The starting design is a 94-residue minibinder that sits against the helices of its target, a DUF1090 domain-containing protein from Snodgrassella. All structures and binding effects described here come from computer prediction, not from experiments.

Target sequence, possibly one domain of the protein: MSMVNYAKLITIAVATTLALPVLAKDIWPTCAEKVQQIETQLGYAKANRNEEKMARLQHEKVEVINHCSNKILRQQYVEKVNKYSVKVDETQQKLIKAQNKGDAKKVSQVQLKLAERKRDLQEAKDKLARFDRVSK

Starting binder: MNFGYSFFLDTNFDIGMKLANLVADKIQALKGKKIDAEELVEAMLKEVKKEPDKEDALKIADGIISDYFKEKDPELYKELMKEFEELKKEVLDD

Modelled complex:
Amino acid sequence: MSMVNYAKLITIAVATTLALPVLAKDIWPTCAEKVQQIETQLGYAKANRNEEKMARLQHEKVEVINHCSNKILRQQYVEKVNKYSVKVDETQQKLIKAQNKGDAKKVSQVQLKLAERKRDLQEAKDKLARFDRVSK
Amino acid sequence: MNFGYSFFLDTNFDIGMKLANLVADKIQALKGKKIDAEELVEAMLKEVKKEPDKEDALKIADGIISDYFKEKDPELYKELMKEFEELKKEVLDD
């Protein structure tokens, strides 16, 4: 796998401020990153001369600047990870029930769902870890 | 962008931006060709299925479909909402 230029790509995206698809990658944003993403959307609304969207995005940008707290946001991200854990637990209980009934097709279906839920949980944990690294 | 539910201060910001970008990317990729309503709704709801709080994500998806299509392409909007209401039941049962 090529490791070429990830740092340059990130730097270029920050410098251009209008590279929304790069900045909107699958992350859990900090308050500052939310502002950056809103500013990118404002750029698109300006380019499209969409005055109503510009006014709404400007209002939301002000709300984030004045009211977003990384401490509170982190608490909410932790709660989201916990909800993913609950989904894994629920699916594990469905697996036990299907196994006790001897329903081989249901066992296979629930095993696939369980793997999916565990992957979603691990991704959420990775996103929280990334949030912690960039917010320090 | 008024979805009847603001997501800018909470953790739904991520799914909201993800769904908005998905729709924008599909429009751009087709370059004026007809959008397949079932395909678009299925792609959006695949992302919603990953969310632990599906009710809020569904409200956001509804709002995004309305924001892009309700005024600009009412016939496609009608098709999209038909597909959305049909497939939403599967999302809520999951």

The binder's N-terminal loop lays F8 against target I38, L57 and E60, and L9 against target V64, H67 and C68. Its first helix presents F13 and M17 to the target stretch from P29 to Q41. Farther along, binder residues 50 to 53 meet target K80, K83 and Y84. Each mutant is built on the current lead, the best design so far, and compared with it. Substitutions always refer to the binder.

## Mutant 1: M1Q

Q: The binder's first residue only grazes target R56 and L57. What does M1Q do?

A: Predicted affinity decreases. The glutamine finds no stable partner and the binder shifts position. So slight an original contact does little to explain the loss.

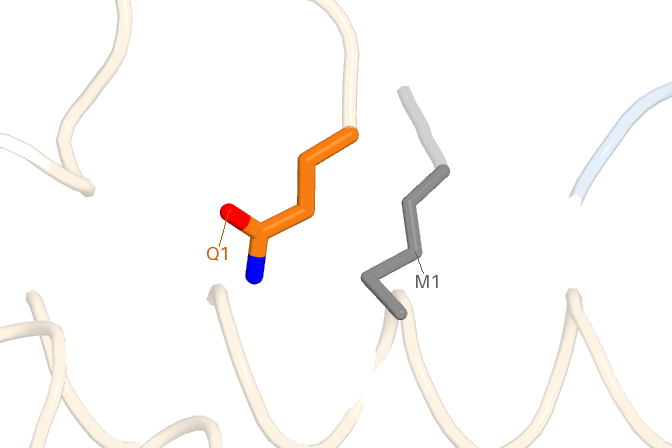
M1Q with the old binder overlaid on the new pose and no target residue in range; close-ups show old side chains in gray, new ones in orange and target residues in blue. Each close-up shows one of several predicted models, with close polar atoms joined by dashes; the text counts only contacts that most of the models share.

## Mutant 2: F8N

Q: Binder F8 rests on target I38, L57 and E60, and its backbone hydrogen-bonds to target K34. How does F8N fare?

A: It is predicted to weaken binding. The asparagine merely brushes target Q76, and in the shifted pose binder L9 leaves target V64 and H67. A small amide probably cannot replace the ring's nonpolar surface.

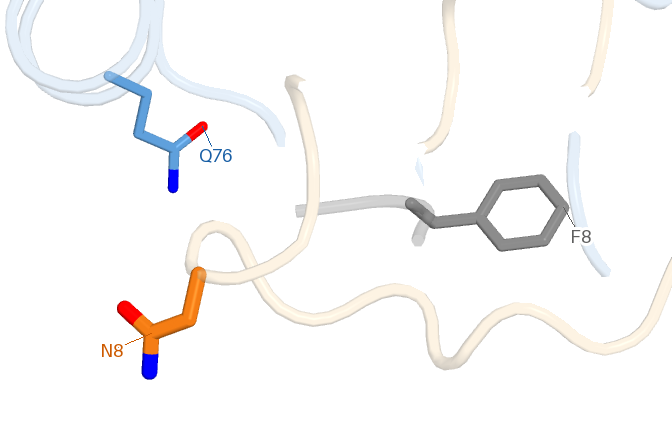
F8N near target Q76, with the old binder overlaid on the new pose.

## Mutant 3: K50F

Q: Binder K50, in the second helix, makes a backbone hydrogen bond to target Y84. What follows from K50F?

A: Predicted binding is greatly reduced, and no reliable pose emerges. A backbone bond needs no particular side chain, so the cause is unclear, though the rigid ring may fit poorly here.

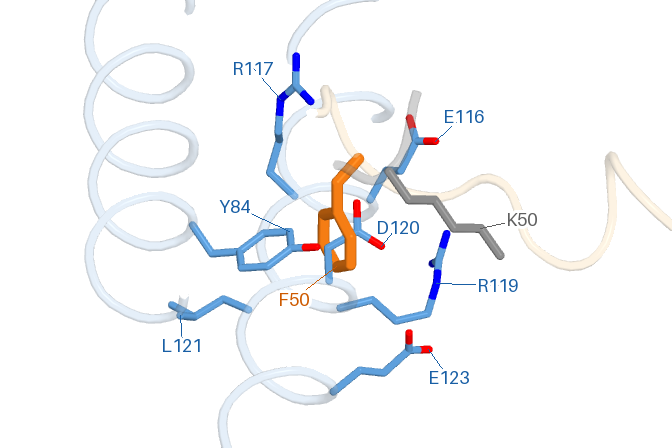
K50F overlaid on the earlier pose, near target Y84, E116, R117, D120 and E123.

## Mutant 4: F8K

Q: What if F8K puts a long, charged side chain where the binder's ring meets target I38, L57 and E60?

A: Predicted affinity decreases sharply. The lysine has no lasting contact, the pose moves, and the backbone bonds from binder positions 8 and 10 to target K34 disappear. Hydrophobic packing is lost, as with asparagine, and a positive charge near that target lysine may add to the cost.

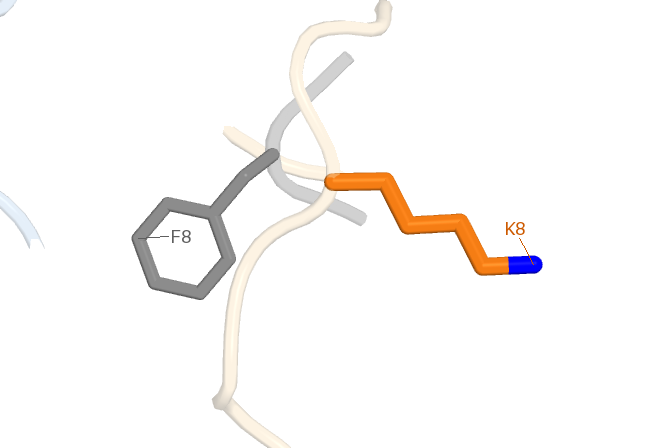
F8K with the old binder overlaid on the new pose and no target residue in range.

## Mutant 5: N21D

Q: Binder N21, on the first helix, has only a glancing contact with target Q41. What is the effect of N21D?

A: Predicted binding is improved. The aspartate forms salt bridges with target K53 and R56, so charge complementarity is the likely reason. The pose adjusts, bringing binder F3 onto target R56 and moving binder F8 from target I38 toward E63 and V64. This mutant becomes the current lead.

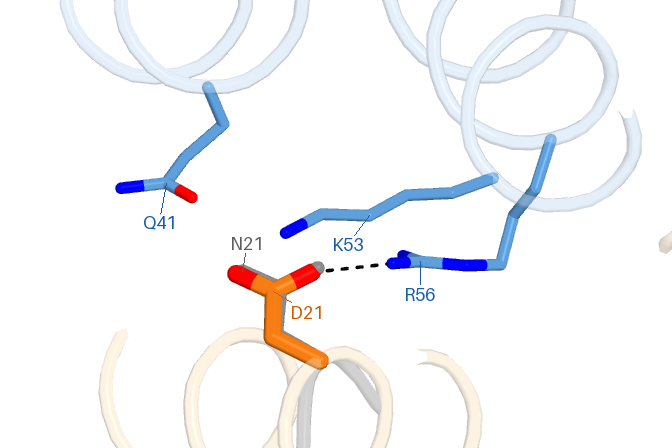
N21D with target Q41, K53 and R56, the old binder overlaid on the new pose.

## Mutant 6: F3Q+D94E

Q: Binder F3 now lies against target R56 and H59, while D94, at the binder's C-terminus, skims target K113 and R117. How does F3Q+D94E compare?

A: The pair is expected to reduce affinity. Neither new residue holds a contact. Losing an aromatic ring against arginine is a plausible cause, but the two substitutions cannot be separated.

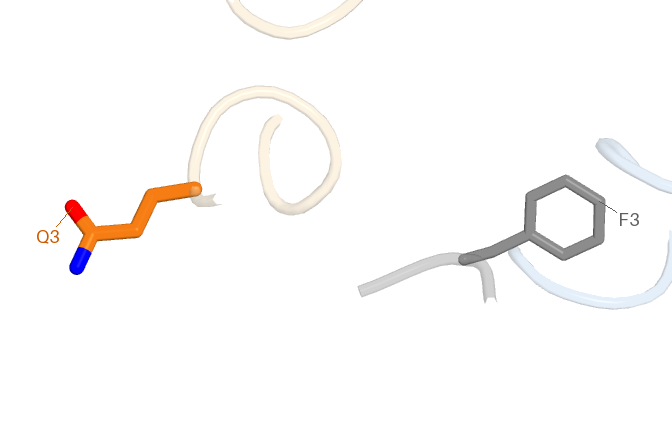
F3Q with the old binder overlaid on the new pose and no target residue in range.

## Mutant 7: F3Q+F13Q

Q: Binder F13 nestles against target K34, Q37 and I38, and binder F3 against target R56 and H59. What happens with F3Q+F13Q?

A: This is predicted to diminish binding severely, leaving no trustworthy pose. The previous mutant also carries F3Q and suffers less, which casts suspicion on F13Q without isolating it.

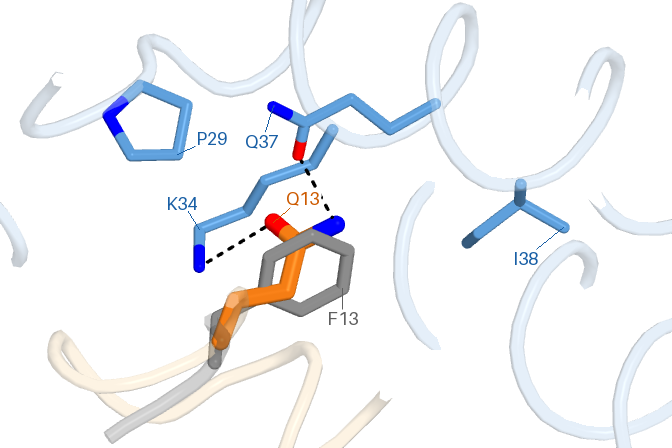
F13Q with target P29, K34, Q37 and I38.

## Mutant 8: L9P+F13L

Q: Binder L9 covers target V64, H67 and C68, and binder F13 covers target K34, Q37 and I38. Where does L9P+F13L lead?

A: Predicted affinity decreases steeply, and the binder cannot be placed with confidence. Proline restricts the loop's backbone, while leucine offers less surface than phenylalanine. Either could be responsible.

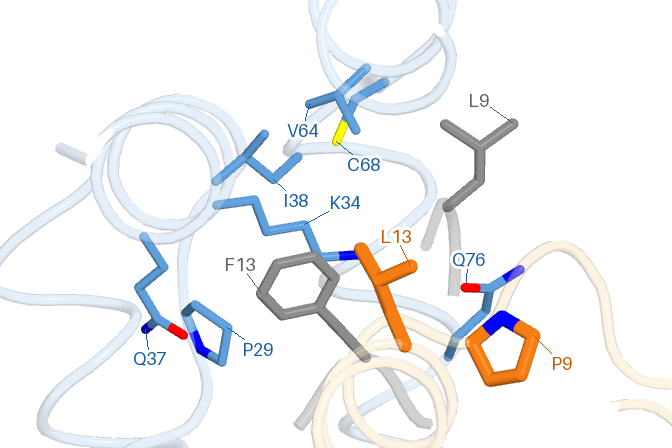
L9P+F13L overlaid on the earlier pose, with target P29, K34, Q37, I38, V64, C68 and Q76.

## Mutant 9: A24D

Q: Binder A24, one helical turn beyond D21, touches target K53. What does A24D bring?

A: It is predicted to strengthen binding. The aspartate stays against target K53, adds a salt bridge to target R56 and hydrogen-bonds through its backbone to target N50. A carboxylate apparently suits this basic patch better than a methyl group. The current lead now carries N21D+A24D.

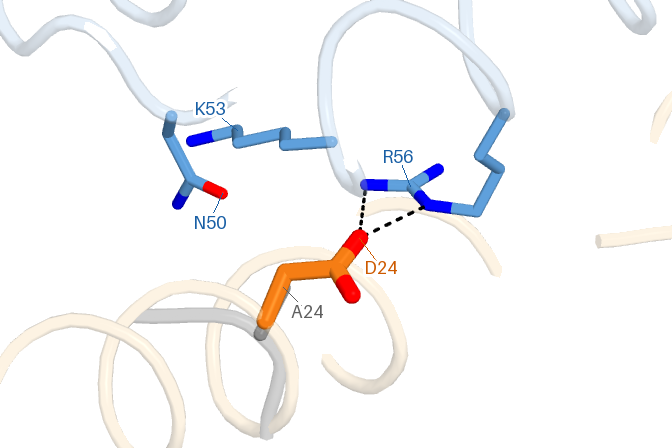
A24D with target N50, K53 and R56.

## Mutant 10: M1I

Q: In the current lead, binder M1 just reaches target E52. Does M1I matter?

A: Predicted binding is essentially unchanged. The isoleucine brushes target H59 instead, apparently exchanging one marginal contact for another. The substitution is not kept.

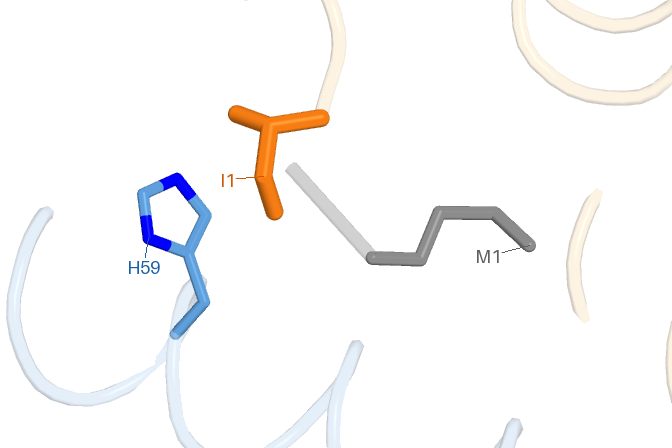
M1I near target H59, with the old binder overlaid on the new pose.

## Mutant 11: F8A+L9N

Q: Binder F8 lies on target E60, E63 and V64, and binder L9 on target V64, H67 and C68. What comes of F8A+L9N?

A: Predicted binding is reduced. The alanine keeps the backbone bond to target K34 and touches target V64 and H67, while the asparagine hydrogen-bonds to the backbone of target H67 and S69. These bonds seem not to repay the combined loss of hydrophobic bulk.

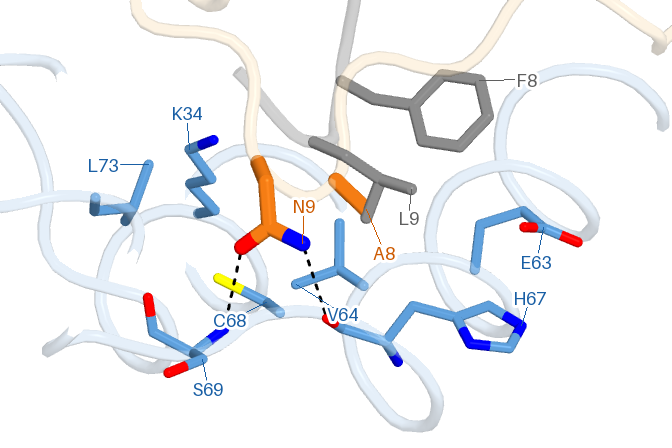
F8A+L9N with target K34, V64, H67, C68 and S69.

## Mutant 12: F13L+D56Q

Q: Binder F13 contacts target K34, Q37 and I38, and binder D56, in the third helix, forms a salt bridge with target K83. How does F13L+D56Q perform?

A: It is expected to reduce affinity drastically, and no dependable pose results. Every mutant lacking F13 so far behaves this way, suggesting that the ring is an anchor. Each has a second substitution, however, and here the loss of an acid could also matter.

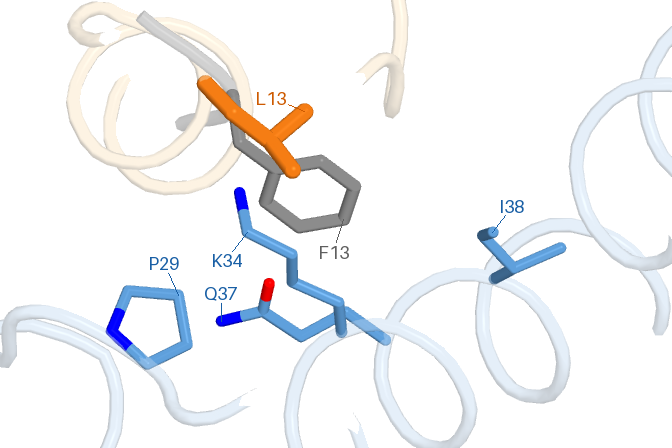
F13L with target P29, K34, Q37 and I38.

## Mutant 13: M17F

Q: Binder M17 fits against target I38, Q41 and L57. What does an aromatic ring, M17F, do here?

A: It is predicted to weaken binding, although the phenylalanine keeps those neighbors and adds target Q37. The contacts do not explain this; flexible methionine may simply fit the space better.

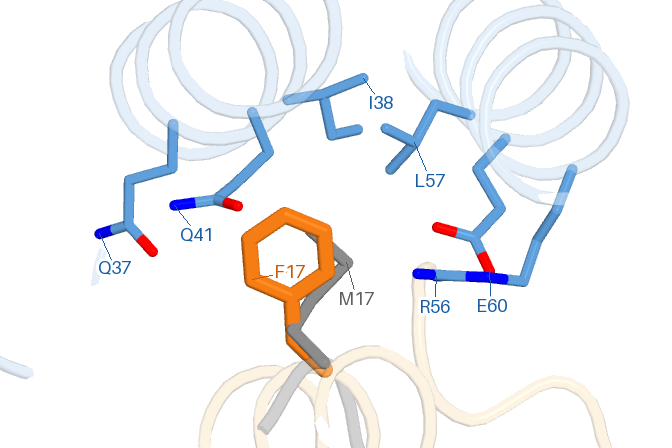
M17F with target Q37, I38, Q41 and L57.

## Mutant 14: L9F

Q: How does L9F affect the binder's hold on target V64, H67 and C68?

A: Predicted affinity decreases. The ring settles on target E63 and H67, giving up V64 and C68. Leucine's branched shape seems a better match for that nonpolar spot.

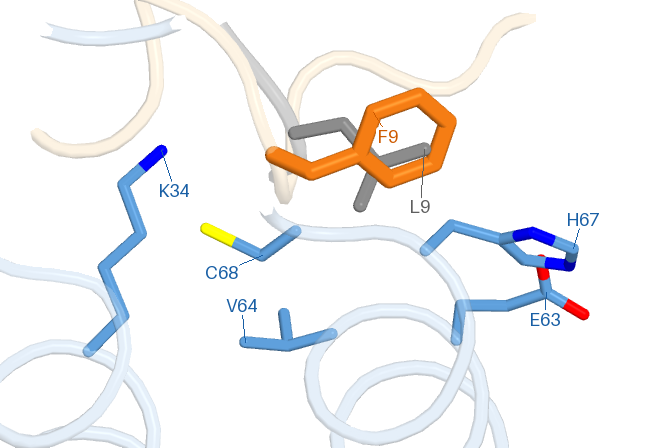
L9F with target E63, V64, H67 and C68.

## Mutant 15: D14E+D21N

Q: Binder D14 lightly touches target K25 and Q37. Binder D21 lies against target Q41 and K53 and pairs with target R56. What results from D14E+D21N, which restores the original residue at 21?

A: The combination is predicted to boost binding. The longer glutamate reaches target D26, I27 and P29 and hydrogen-bonds to target Q37, despite the like charge on D26. Binder N21 hydrogen-bonds to target Q41 and K53, and binder D24 now forms salt bridges with both target K53 and R56.

With D24 serving that patch, an acid at 21 may be redundant, though neither substitution can be credited alone. The current lead becomes the starting design plus D14E+A24D.

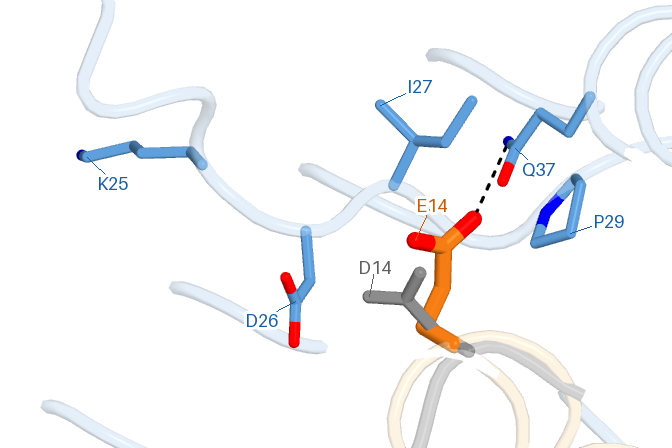
D14E with target K25, D26, I27, P29 and Q37.

## Mutant 16: D94T

Q: Binder D94 forms a salt bridge with target K113. What is the consequence of D94T?

A: Predicted affinity stays about level. A backbone hydrogen bond to target K113 replaces the bridge, suggesting that this terminal charge is dispensable. The current lead keeps D94.

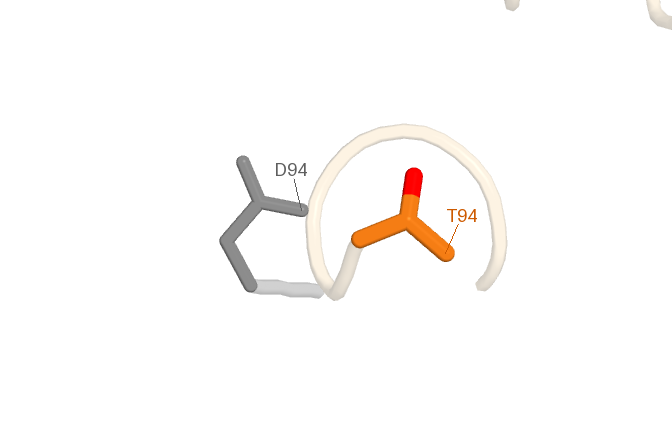
D94T with the old binder overlaid on the new pose and no target residue in range.

## Mutant 17: E14N

Q: Binder E14 lies along target D26, I27 and P29 and bonds to target Q37. What about the shorter, neutral side chain of E14N?

A: Predicted binding is roughly unchanged. The asparagine hydrogen-bonds to the backbone of target I27. That bond, with relief from repulsion by target D26, may offset the lost contacts. E14 stays.

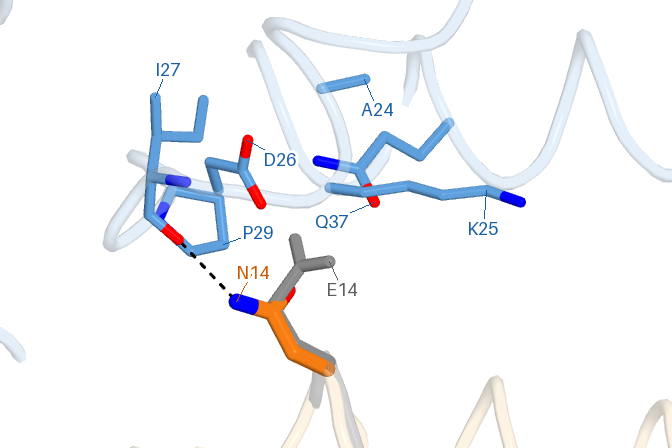
E14N with target D26, I27, P29 and Q37.

## Mutant 18: D10V+D53E

Q: Binder D10 makes a backbone hydrogen bond to target K34. Binder D53 pairs with target K83 and rests on target Y84. How does D10V+D53E turn out?

A: Predicted binding is heavily reduced. The valine retains the backbone bond, but the glutamate loses the salt bridge and only skims target K80 and Y84. Binder F8 also leaves target I38. Altered reach at 53, removal of an acid near target K34, or both may be to blame.

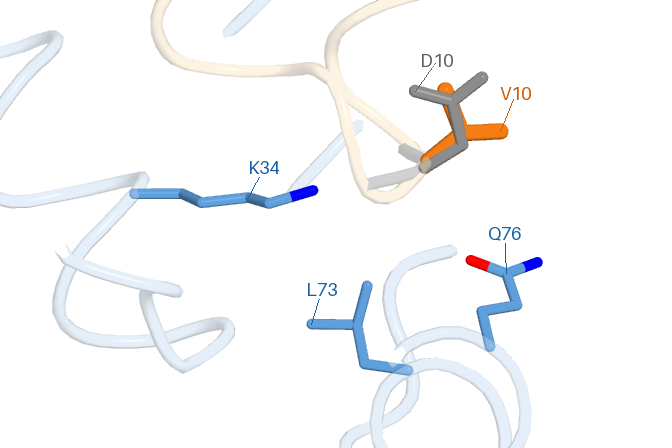
D10V with target K34, L73 and Q76.

## Mutant 19: Y5F

Q: Binder Y5, in the N-terminal loop, has no persistent contact with the target. What does Y5F change?

A: Predicted affinity holds about steady. The phenylalanine is equally unengaged, so the hydroxyl group probably contributes little. The substitution is not adopted.

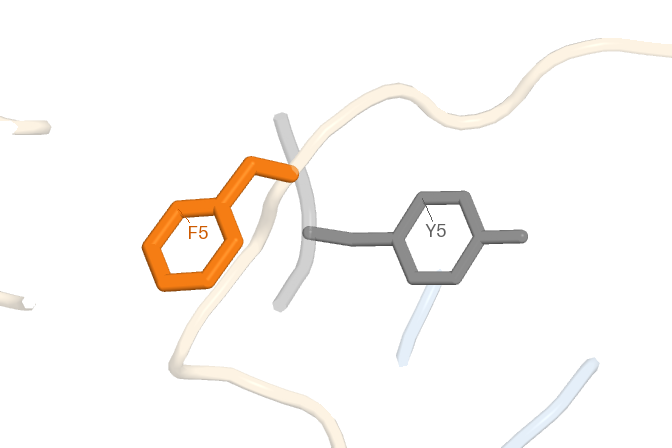
Y5F with the old binder overlaid on the new pose and no target residue in range.

## The best design

Mutant 15 is the best overall, differing from the start by D14E+A24D. Its predicted binding is greatly improved over the starting design, and its interface is modelled with confidence.

Final binder: MNFGYSFFLDTNFEIGMKLANLVDDKIQALKGKKIDAEELVEAMLKEVKKEPDKEDALKIADGIISDYFKEKDPELYKELMKEFEELKKEVLDD

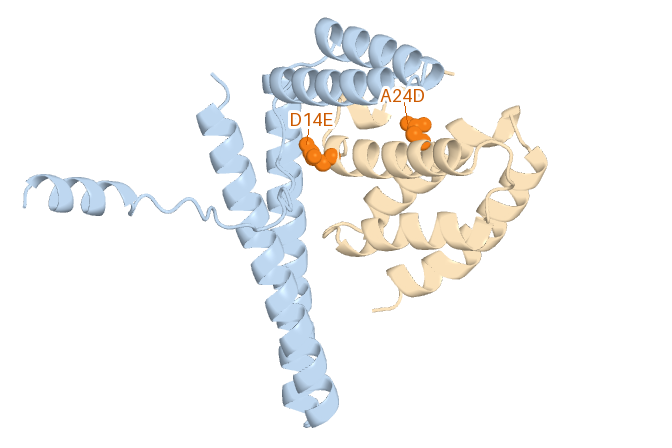
The whole final complex, with the target in pale blue, the binder in pale orange and the side chains that differ from the start as orange spheres.

## What this target wants

The predictions favor a closely fitted hydrophobic core: binder F8 against target I38 and E60, binder L9 on target V64, H67 and C68, binder F13 among target P29, K34, Q37 and I38, and binder M17 against target Q41. The backbone at binder positions 8 and 10 holds target K34. The case for F13 rests on double mutants.

Beside this core, the predictions favor an acid facing target K53 and R56. Aspartate helps at binder position 21 or 24, and the best design combines D24 with a hydrogen-bonding N21. Binder position 14 accepts glutamate or asparagine. Binder D10 and D53, the latter paired with target K83, are worth retaining, although they are only changed together. Binder positions 5 and 94 tolerate phenylalanine and threonine respectively, while position 1 tolerates isoleucine but not glutamine.

The predictions argue against polar or positive residues at binder position 8, giving up the ring at 13, and adding phenylalanine at 9, 17 or 50. They favor preserving the shape of the nonpolar side chains and placing complementary charge and hydrogen bonds around them.